The starting design was a nanobody with no settled place on its target, the leucine-responsive regulatory protein: modelling could not position it with confidence. All structures and binding effects described here are computational estimates, which only experiments could confirm.

Target sequence: MAAEPLDRVDRAIVRELTRDGRMSVAALAERVHISRAHCYSRLNRLQDAGVITGFTVRVDPVKVGFGASAHVTMKLRQHDWRELRATLLAIPEVSHVSLVGGNMDVILLVRARDTADLRRVIFDELQTLPSVVDTQTYMVFDDQASGQTIPPDETAD

Starting nanobody: QVQLVESGGGLVQTGGSLRLSCAASGRTSSIYAMGWFRQAPGKEREFVSSIVFIRDVTFYANSVKGRFTISRDNAKNTVYLQMNSLKAEDTAVYYCAAALRSHPDWKAPGAYDYWGQGTQVTVSS

The predicted pose of the binder on its target:
């Protein structure tokens, strides 16, 4: 049976935790106007259903030591996507993997300590994969993540 | 430097389940991945499953997909192999293995630097 759609309170919980993932259950319950017990119940359900997949920290990539970043596009020959995705995600420098439509099959975000490491990853770990025909590298000079987690609400009452 | 101890093997009937454990000790902070291989008498050691500690990425041999599940307990440096719907063909000595560095092919035995002594799994029909 498919997961139950998110209701207004569920969406509010996700939005509040998007702003402050360390918010206490008491504060969260107050902000969304439900009891603590009800809030615990909803949080447990959202986690059990896989809507909330975890809690983590946002970081500035440069300040944590990623001195070189690039998007890498890949053209692939016939392959098992689930196996390839797993292989790519096992590479520490691979920050994000997207299967895409168009002229290329995959776009990666790669973050490395410096350009030497970035080149090593591309040539030694990506281009050597059996399913990879070709790669193109787009050096990142500046980027910003919005922190978006949930679509905007429809017009509220 | 890294010692691996398997446990949980035994005798089980076809269709049954077993859960193997592999406890790592020593310099466990250096472990990059752990996996399970198996060897039946007269056959070469074959890949079963592995988990790469970067994001807990998992790999499975085609013969065990959907029946076996690899997982780990980071706090205890222990990797588990839950084996369900066991078949006679699964009878083998199961070996735990650990790797200290990244490797392009986690199904290859050459990816792994340390090996356990093995635990026998016997599936009777």
């Amino acid at each position: 049976m498919a997961a139950e759609p998110l209701d207004r309170v569920d969406r509010a919980i996700v939005r509040e935790l998007t702003r402050d993932g360390r918010m206490s259950v008491a504060a969260l319950a107050e902000r969304v106007h439900i009891s603590r017990a009800h809030c615990y119940s909803r949080l447990n359900r959202l986690q059990d259903a896989g809507v909330i997949t975890g809690f983590t920290v946002r970081v500035d990539p440069v300040k944590v030591g990623f001195g070189a970043s690039a998007h890498v596009t890949m053209k692939l020959r016939q392959h098992d996507w689930r196996e390839l995705r797993a292989t790519l995600l096992a590479i520490p420098e691979v920050s994000h993997v997207s299967l895409v439509g168009g002229n290329m099959d995959v776009i990666l975000l790669v973050r490395a300590r410096d350009t030497a490491d970035l080149r090593r990853v591309i040539f030694d770990e990506l281009q050597t994969l059996p399913s990879v025909v070709d790669t193109q590298t787009y050096m990142v000079f500046d980027d910003q993540a919005s922190g978006q987690t949930i679509p905007p609400d429809e017009t509220a009452d | 430097q890294v010692q691996l101890v398997e446990s949980g093997g035994g005798l089980v009937q076809t269709g049954g389940s077993l859960r193997l454990s592999c406890a790592a000790s020593g310099r466990t902070s250096s472990i990059y991945a752990m996996g399970w291989f198996r060897q039946a008498p007269g056959k070469e050691r074959e890949f079963v499953s592995s988990i790469v500690f970067i994001r807990d990425v998992t790999f499975y041999a085609n013969s065990v997909k959907g029946r076996f599940t690899i997982s780990r307990d980071n706090a205890k440096n222990t990797v588990y192999l839950q084996m369900n719907s066991l078949k006679a063909e699964d009878t083998a000595v199961y070996y735990c293995a650990a790797a200290l560095r990244s490797h392009p092919d986690w199904k290859a035995p050459g990816a792994y630097d340390y090996w356990g002594q093995g635990t026998q799994v016997t599936v009777s029909s």

Residues are numbered sequentially along each chain, not by an antibody scheme. Each round made one or more replacements in the template, meaning the best design so far, and was judged against it.

The first round tried R55L in CDR2, and the variant was predicted to bind worse. Leucine removed a positive charge and a hydrogen-bonding side chain, but neither version had a reliable pose, so no contact could be blamed.

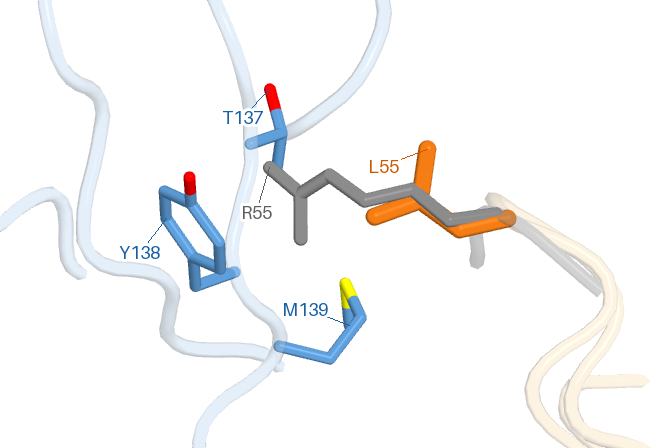
R55L near target Thr137, Tyr138 and Met139, with the old binder overlaid on the new pose; in close-ups, old side chains are gray, new ones orange and target residues blue. Each close-up shows one of several predicted models, with close polar atoms joined by dashes; the text goes by what most predictions agree on, which may be fewer bonds.

Round two combined I54L, V57L and F59L, all in CDR2, and predicted affinity decreased. The three positions stayed hydrophobic while changing shape. The binder's placement remained uncertain, leaving the result without a structural explanation.

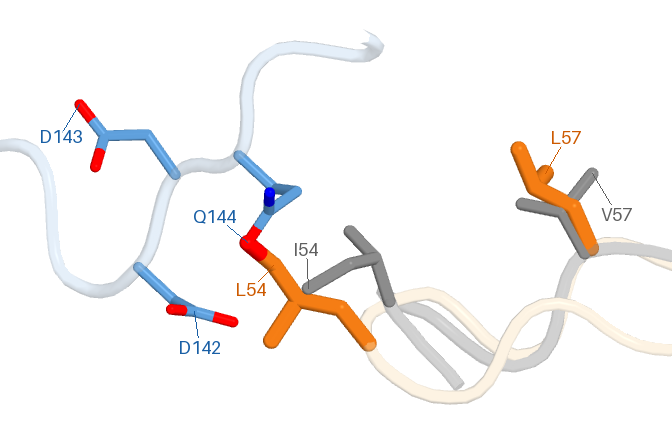
I54L and V57L near target Asp142, Asp143 and Gln144, with the old binder overlaid on the new pose.

Pairing Y32G in CDR1 with I54R in CDR2 was expected to reduce affinity. One replacement removed an aromatic ring and the other put a charge in place of a hydrophobic group. Again there were no dependable contacts to interpret.

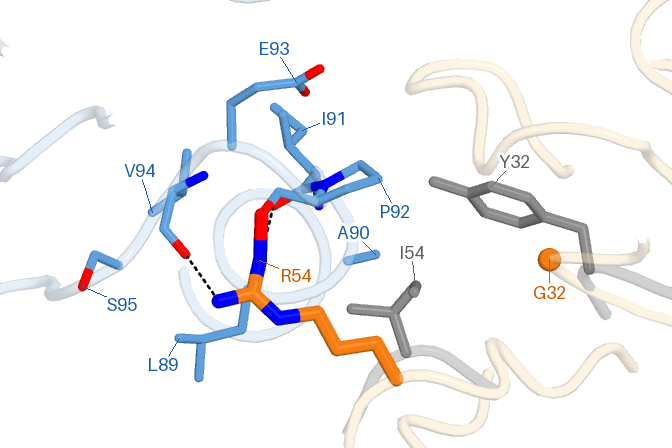
I54R and Y32G with target residues Leu89 to Ser95.

With V57I in CDR2, the nanobody was predicted to bind better. It now adopted a defined pose, with Ile57 resting against Ala86 and Leu89 on a target helix. Isoleucine keeps valine's branching and adds one carbon, which plausibly helped it reach this nonpolar patch. Nearby, binder Phe59 lay on target Ala86 and Thr87, while binder Arg55 hydrogen-bonded to the target backbone. This design became the template.

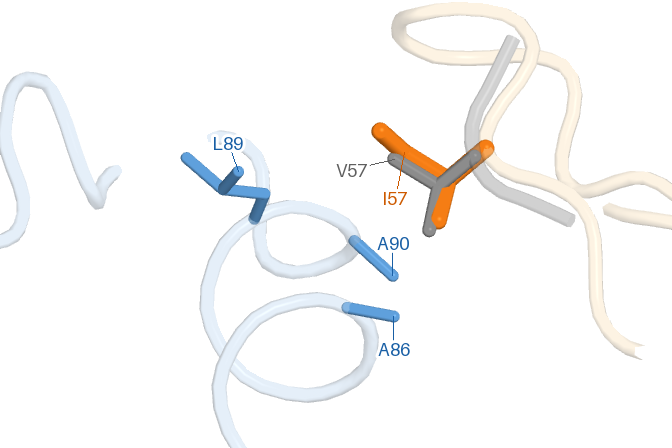
V57I with target Ala86, Leu89 and Ala90.

Round five brought together V52I and R55I in CDR2 and P104Q in CDR3, and predicted affinity decreased sharply. In the template, Val52 had packed against target Ala90, Arg55 had bonded to the backbone of Leu89 and Val94, and Pro104 had grazed Thr87. The variant lost its defined pose. Isoleucine's side chain cannot donate hydrogen bonds as arginine's does, a possible cause, though any of the three could have contributed.

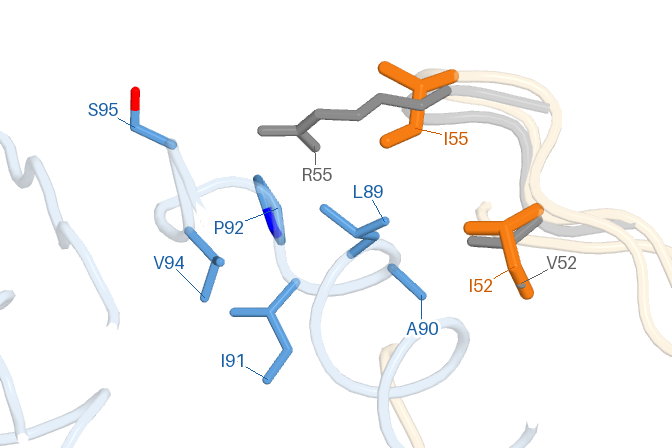
R55I and V52I overlaid on the template's pose, with target Leu89 to Pro92, Val94 and Ser95.

The combination of I54L, F59L and P104S was predicted to bind much worse. Ile54 had sat against target Pro92, Phe59 had covered Ala86 and Thr87, and Pro104 had lightly touched Thr87. Afterwards the binder could not be placed reliably. Losing the broad phenyl ring or the rigid proline may have mattered, but their effects were not separated.

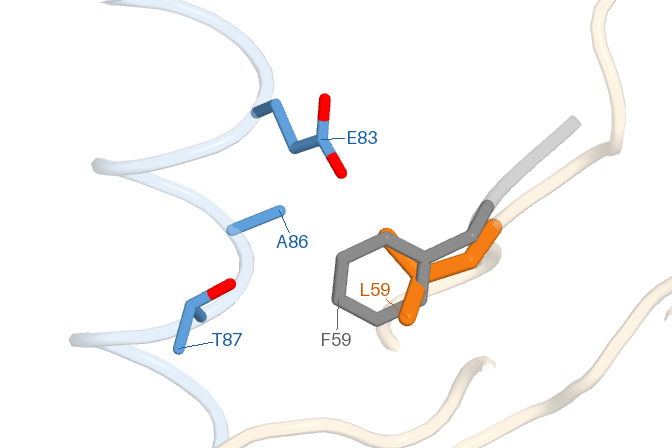
F59L with target Glu83, Ala86 and Thr87.

Next came Y32F and I54V, which together were expected to enhance affinity greatly. Tyr32 had only brushed target Pro92, whereas Phe32 packed against it, and the smaller Val54 kept its own contact with that proline. Binder Arg55 also gained a hydrogen bond to the backbone of target Ile91. Trimming a hydroxyl and a methyl group may have let the loops settle closer around Pro92. Both replacements entered the template.

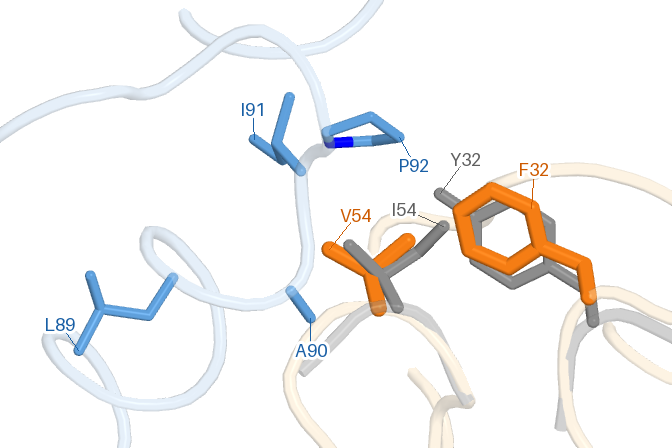
I54V and Y32F with target Leu89, Ala90, Ile91 and Pro92.

In round eight, T58L in CDR2 joined H103V and D105L in CDR3, and the design was predicted to bind far worse. None of the original residues had steadily contacted the target, and of the new ones only Val103 reached it, skimming Glu125. Binder Phe59 and Ser102 gained packing on target Ala90 and Pro92 respectively, while framework residue Lys65 lost its salt bridge to target Glu83. These mixed shifts did not clearly account for so large a drop.

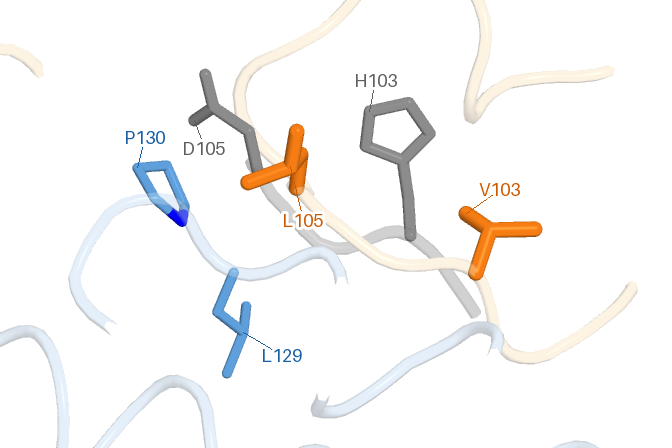
H103V and D105L with target Leu129 and Pro130.

Predicted affinity decreased steeply with P104N alone. Pro104 had made only glancing contacts with target Thr87, Thr128 and Leu129, yet with asparagine there the pose became uncertain. Proline restricts the backbone, so it may have held CDR3 in a useful shape while offering a nonpolar surface. That would also fit the earlier combinations carrying glutamine or serine here.

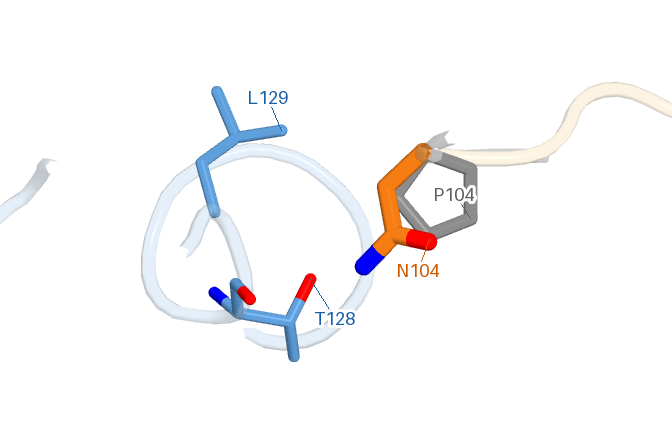
P104N overlaid on the template's pose, with target Thr128 and Leu129.

Round ten tested F32Y, T58L and D105L, which were expected to reduce affinity substantially. Of the three original residues, only Phe32 had a steady contact, with target Pro92, and the variant had no dependable pose. Restoring the hydroxyl may have disturbed that packing, although the two leucines were equally open to suspicion.

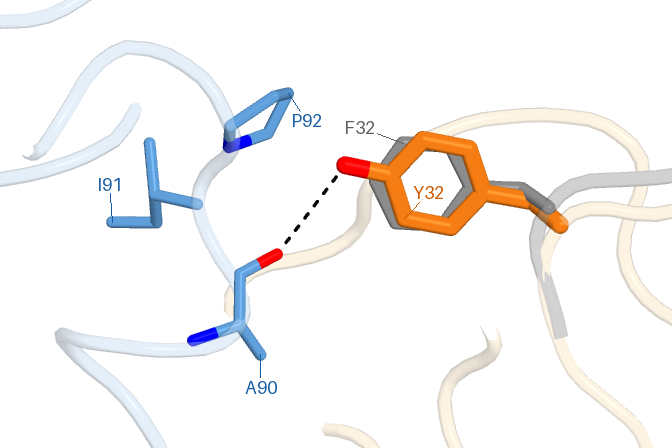
F32Y with target Ala90, Ile91 and Pro92.

A108P, in CDR3, gave a design predicted to bind worse. Neither alanine nor proline steadily touched the target, but the bridge from binder Lys65 to target Glu83 disappeared. The effect was presumably indirect, perhaps through proline's constraint on the loop.

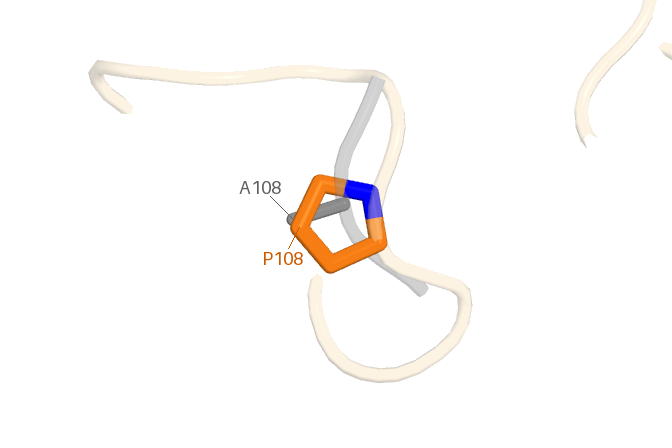
A108P, with no target residue close enough to draw.

When V52L, I57T and S102E were made together, predicted affinity decreased markedly. Val52 had contacted target Ala90, Ile57 had spanned Ala86, Leu89 and Ala90, and Ser102 had hydrogen-bonded to Glu125. No clear pose survived. Threonine offers less hydrophobic surface than isoleucine, and a glutamate at 102 could repel Glu125, so there was more than one plausible cause.

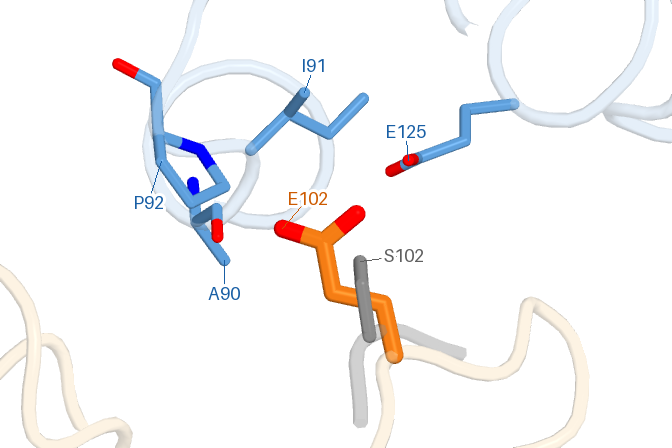
S102E overlaid on the template's pose, with target Ala90, Ile91, Pro92 and Glu125.

Round thirteen placed L100P, H103V and D105L in CDR3, and this variant was predicted to bind better. None of the three positions had held a steady contact before. Pro100 still had none, but Val103 now brushed target Asp124 and Thr128, and Leu105 packed against Pro130.

The changes spread further. Binder Arg101 gained packing on target Pro92 and a salt bridge to Glu93, and Arg55 added a hydrogen bond to the Pro92 backbone. The Lys65 bridge to Glu83 and the Ser102 bond to Glu125 were lost, so neither appeared essential. H103V and D105L had fared poorly alongside T58L, which suggests that context mattered: Pro100 may have reshaped the loop, Leu58 may have been harmful, or both. All three CDR3 replacements were carried into the template.

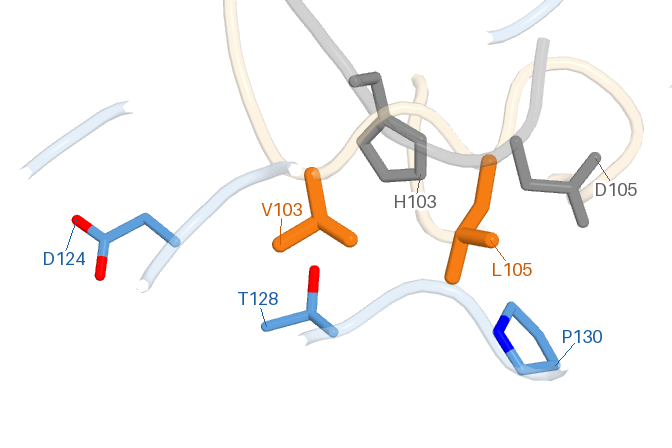
D105L and H103V with target Asp124, Thr128 and Pro130.

The set T58L, A108P and A111R was expected to reduce affinity strongly. These positions had no steady target contact before or after, yet binder Val54 lost its packing on target Ala90, and Lys107 lost its packing on Glu83. The replacements seemed to act through the positioning of the loops.

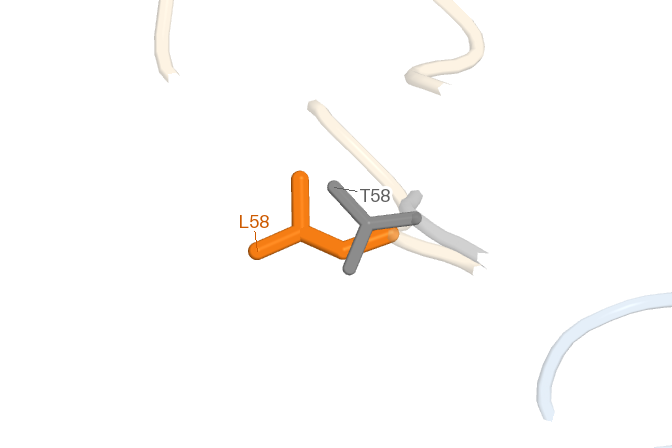
T58L, with no target residue close enough to draw.

G110E, a single CDR3 replacement, was predicted to bind much worse. Neither residue made lasting contact with the target, and the only contact lost was between binder Val54 and target Ala90, which hardly explained the drop. Glycine can adopt backbone angles that glutamate finds difficult, and the loop may have needed that freedom.

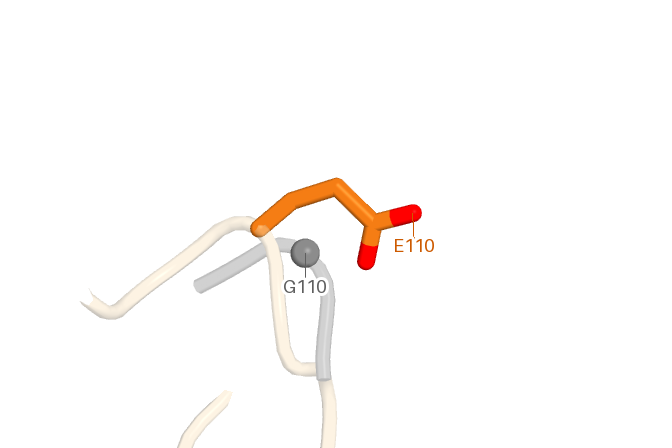
G110E, with no target residue close enough to draw.

Round sixteen paired T58L with G110E, and predicted affinity decreased by a wide margin. Both positions stayed out of steady contact. Binder Ser102 regained its bond to target Glu125, but Val54 left Ala90, and Arg101 lost both its Pro92 packing and its Glu93 salt bridge. Since G110E had been unfavorable alone, the role of T58L remained unresolved.

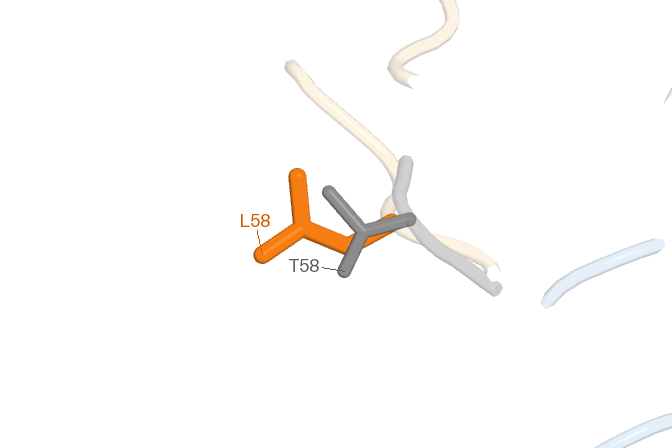
T58L, with no target residue near enough to show.

The best design overall came from round thirteen and carried Y32F, I54V, V57I, L100P, H103V and D105L. It was predicted to bind far better than the starting nanobody, with moderate confidence in the modelled interface.

Final nanobody: QVQLVESGGGLVQTGGSLRLSCAASGRTSSIFAMGWFRQAPGKEREFVSSIVFVRDITFYANSVKGRFTISRDNAKNTVYLQMNSLKAEDTAVYYCAAAPRSVPLWKAPGAYDYWGQGTQVTVSS

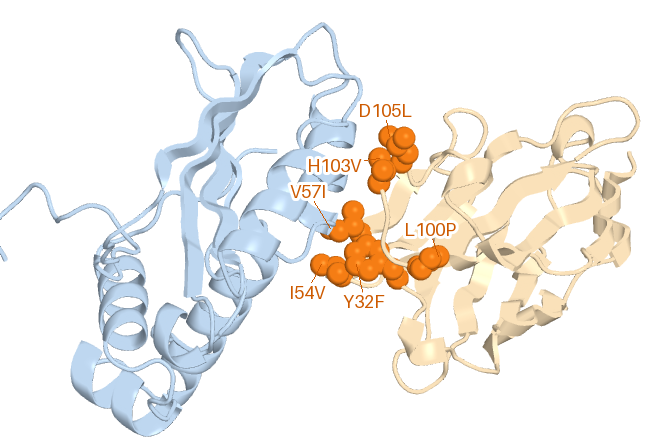
The final complex, with the target pale blue, the binder pale orange and side chains differing from the start as orange spheres.

Against this target, the predictions favored close nonpolar packing along the stretch from Ala86 to Pro92. On the binder, that meant isoleucine at 57 and phenylalanine at 59 over the helix, compact valines at 52 and 54 against Ala90, and Phe32 joining Val54 at Pro92. In CDR3, Pro104 covered target Thr87, Ile91, Glu125 and Leu129, while the hydrophobic Leu105 reached Pro130.

Around that patch, the models favored basic side chains. Binder Arg55 hydrogen-bonded to the backbone of target Leu89, Ile91, Pro92 and Val94. Arg101 formed salt bridges with Glu93 and Glu125, despite lying near the target's like-charged Arg120, and Lys107 paired with Glu83.

The clearest things to avoid, each predicted to weaken binding on its own, were leucine at 55, asparagine at 104, proline at 108 and glutamate at 110. Leucine at 58 was also suspect, though never tested alone. The predictions thus favored preserving the residues that probably shape the loops, even where they did not touch the target.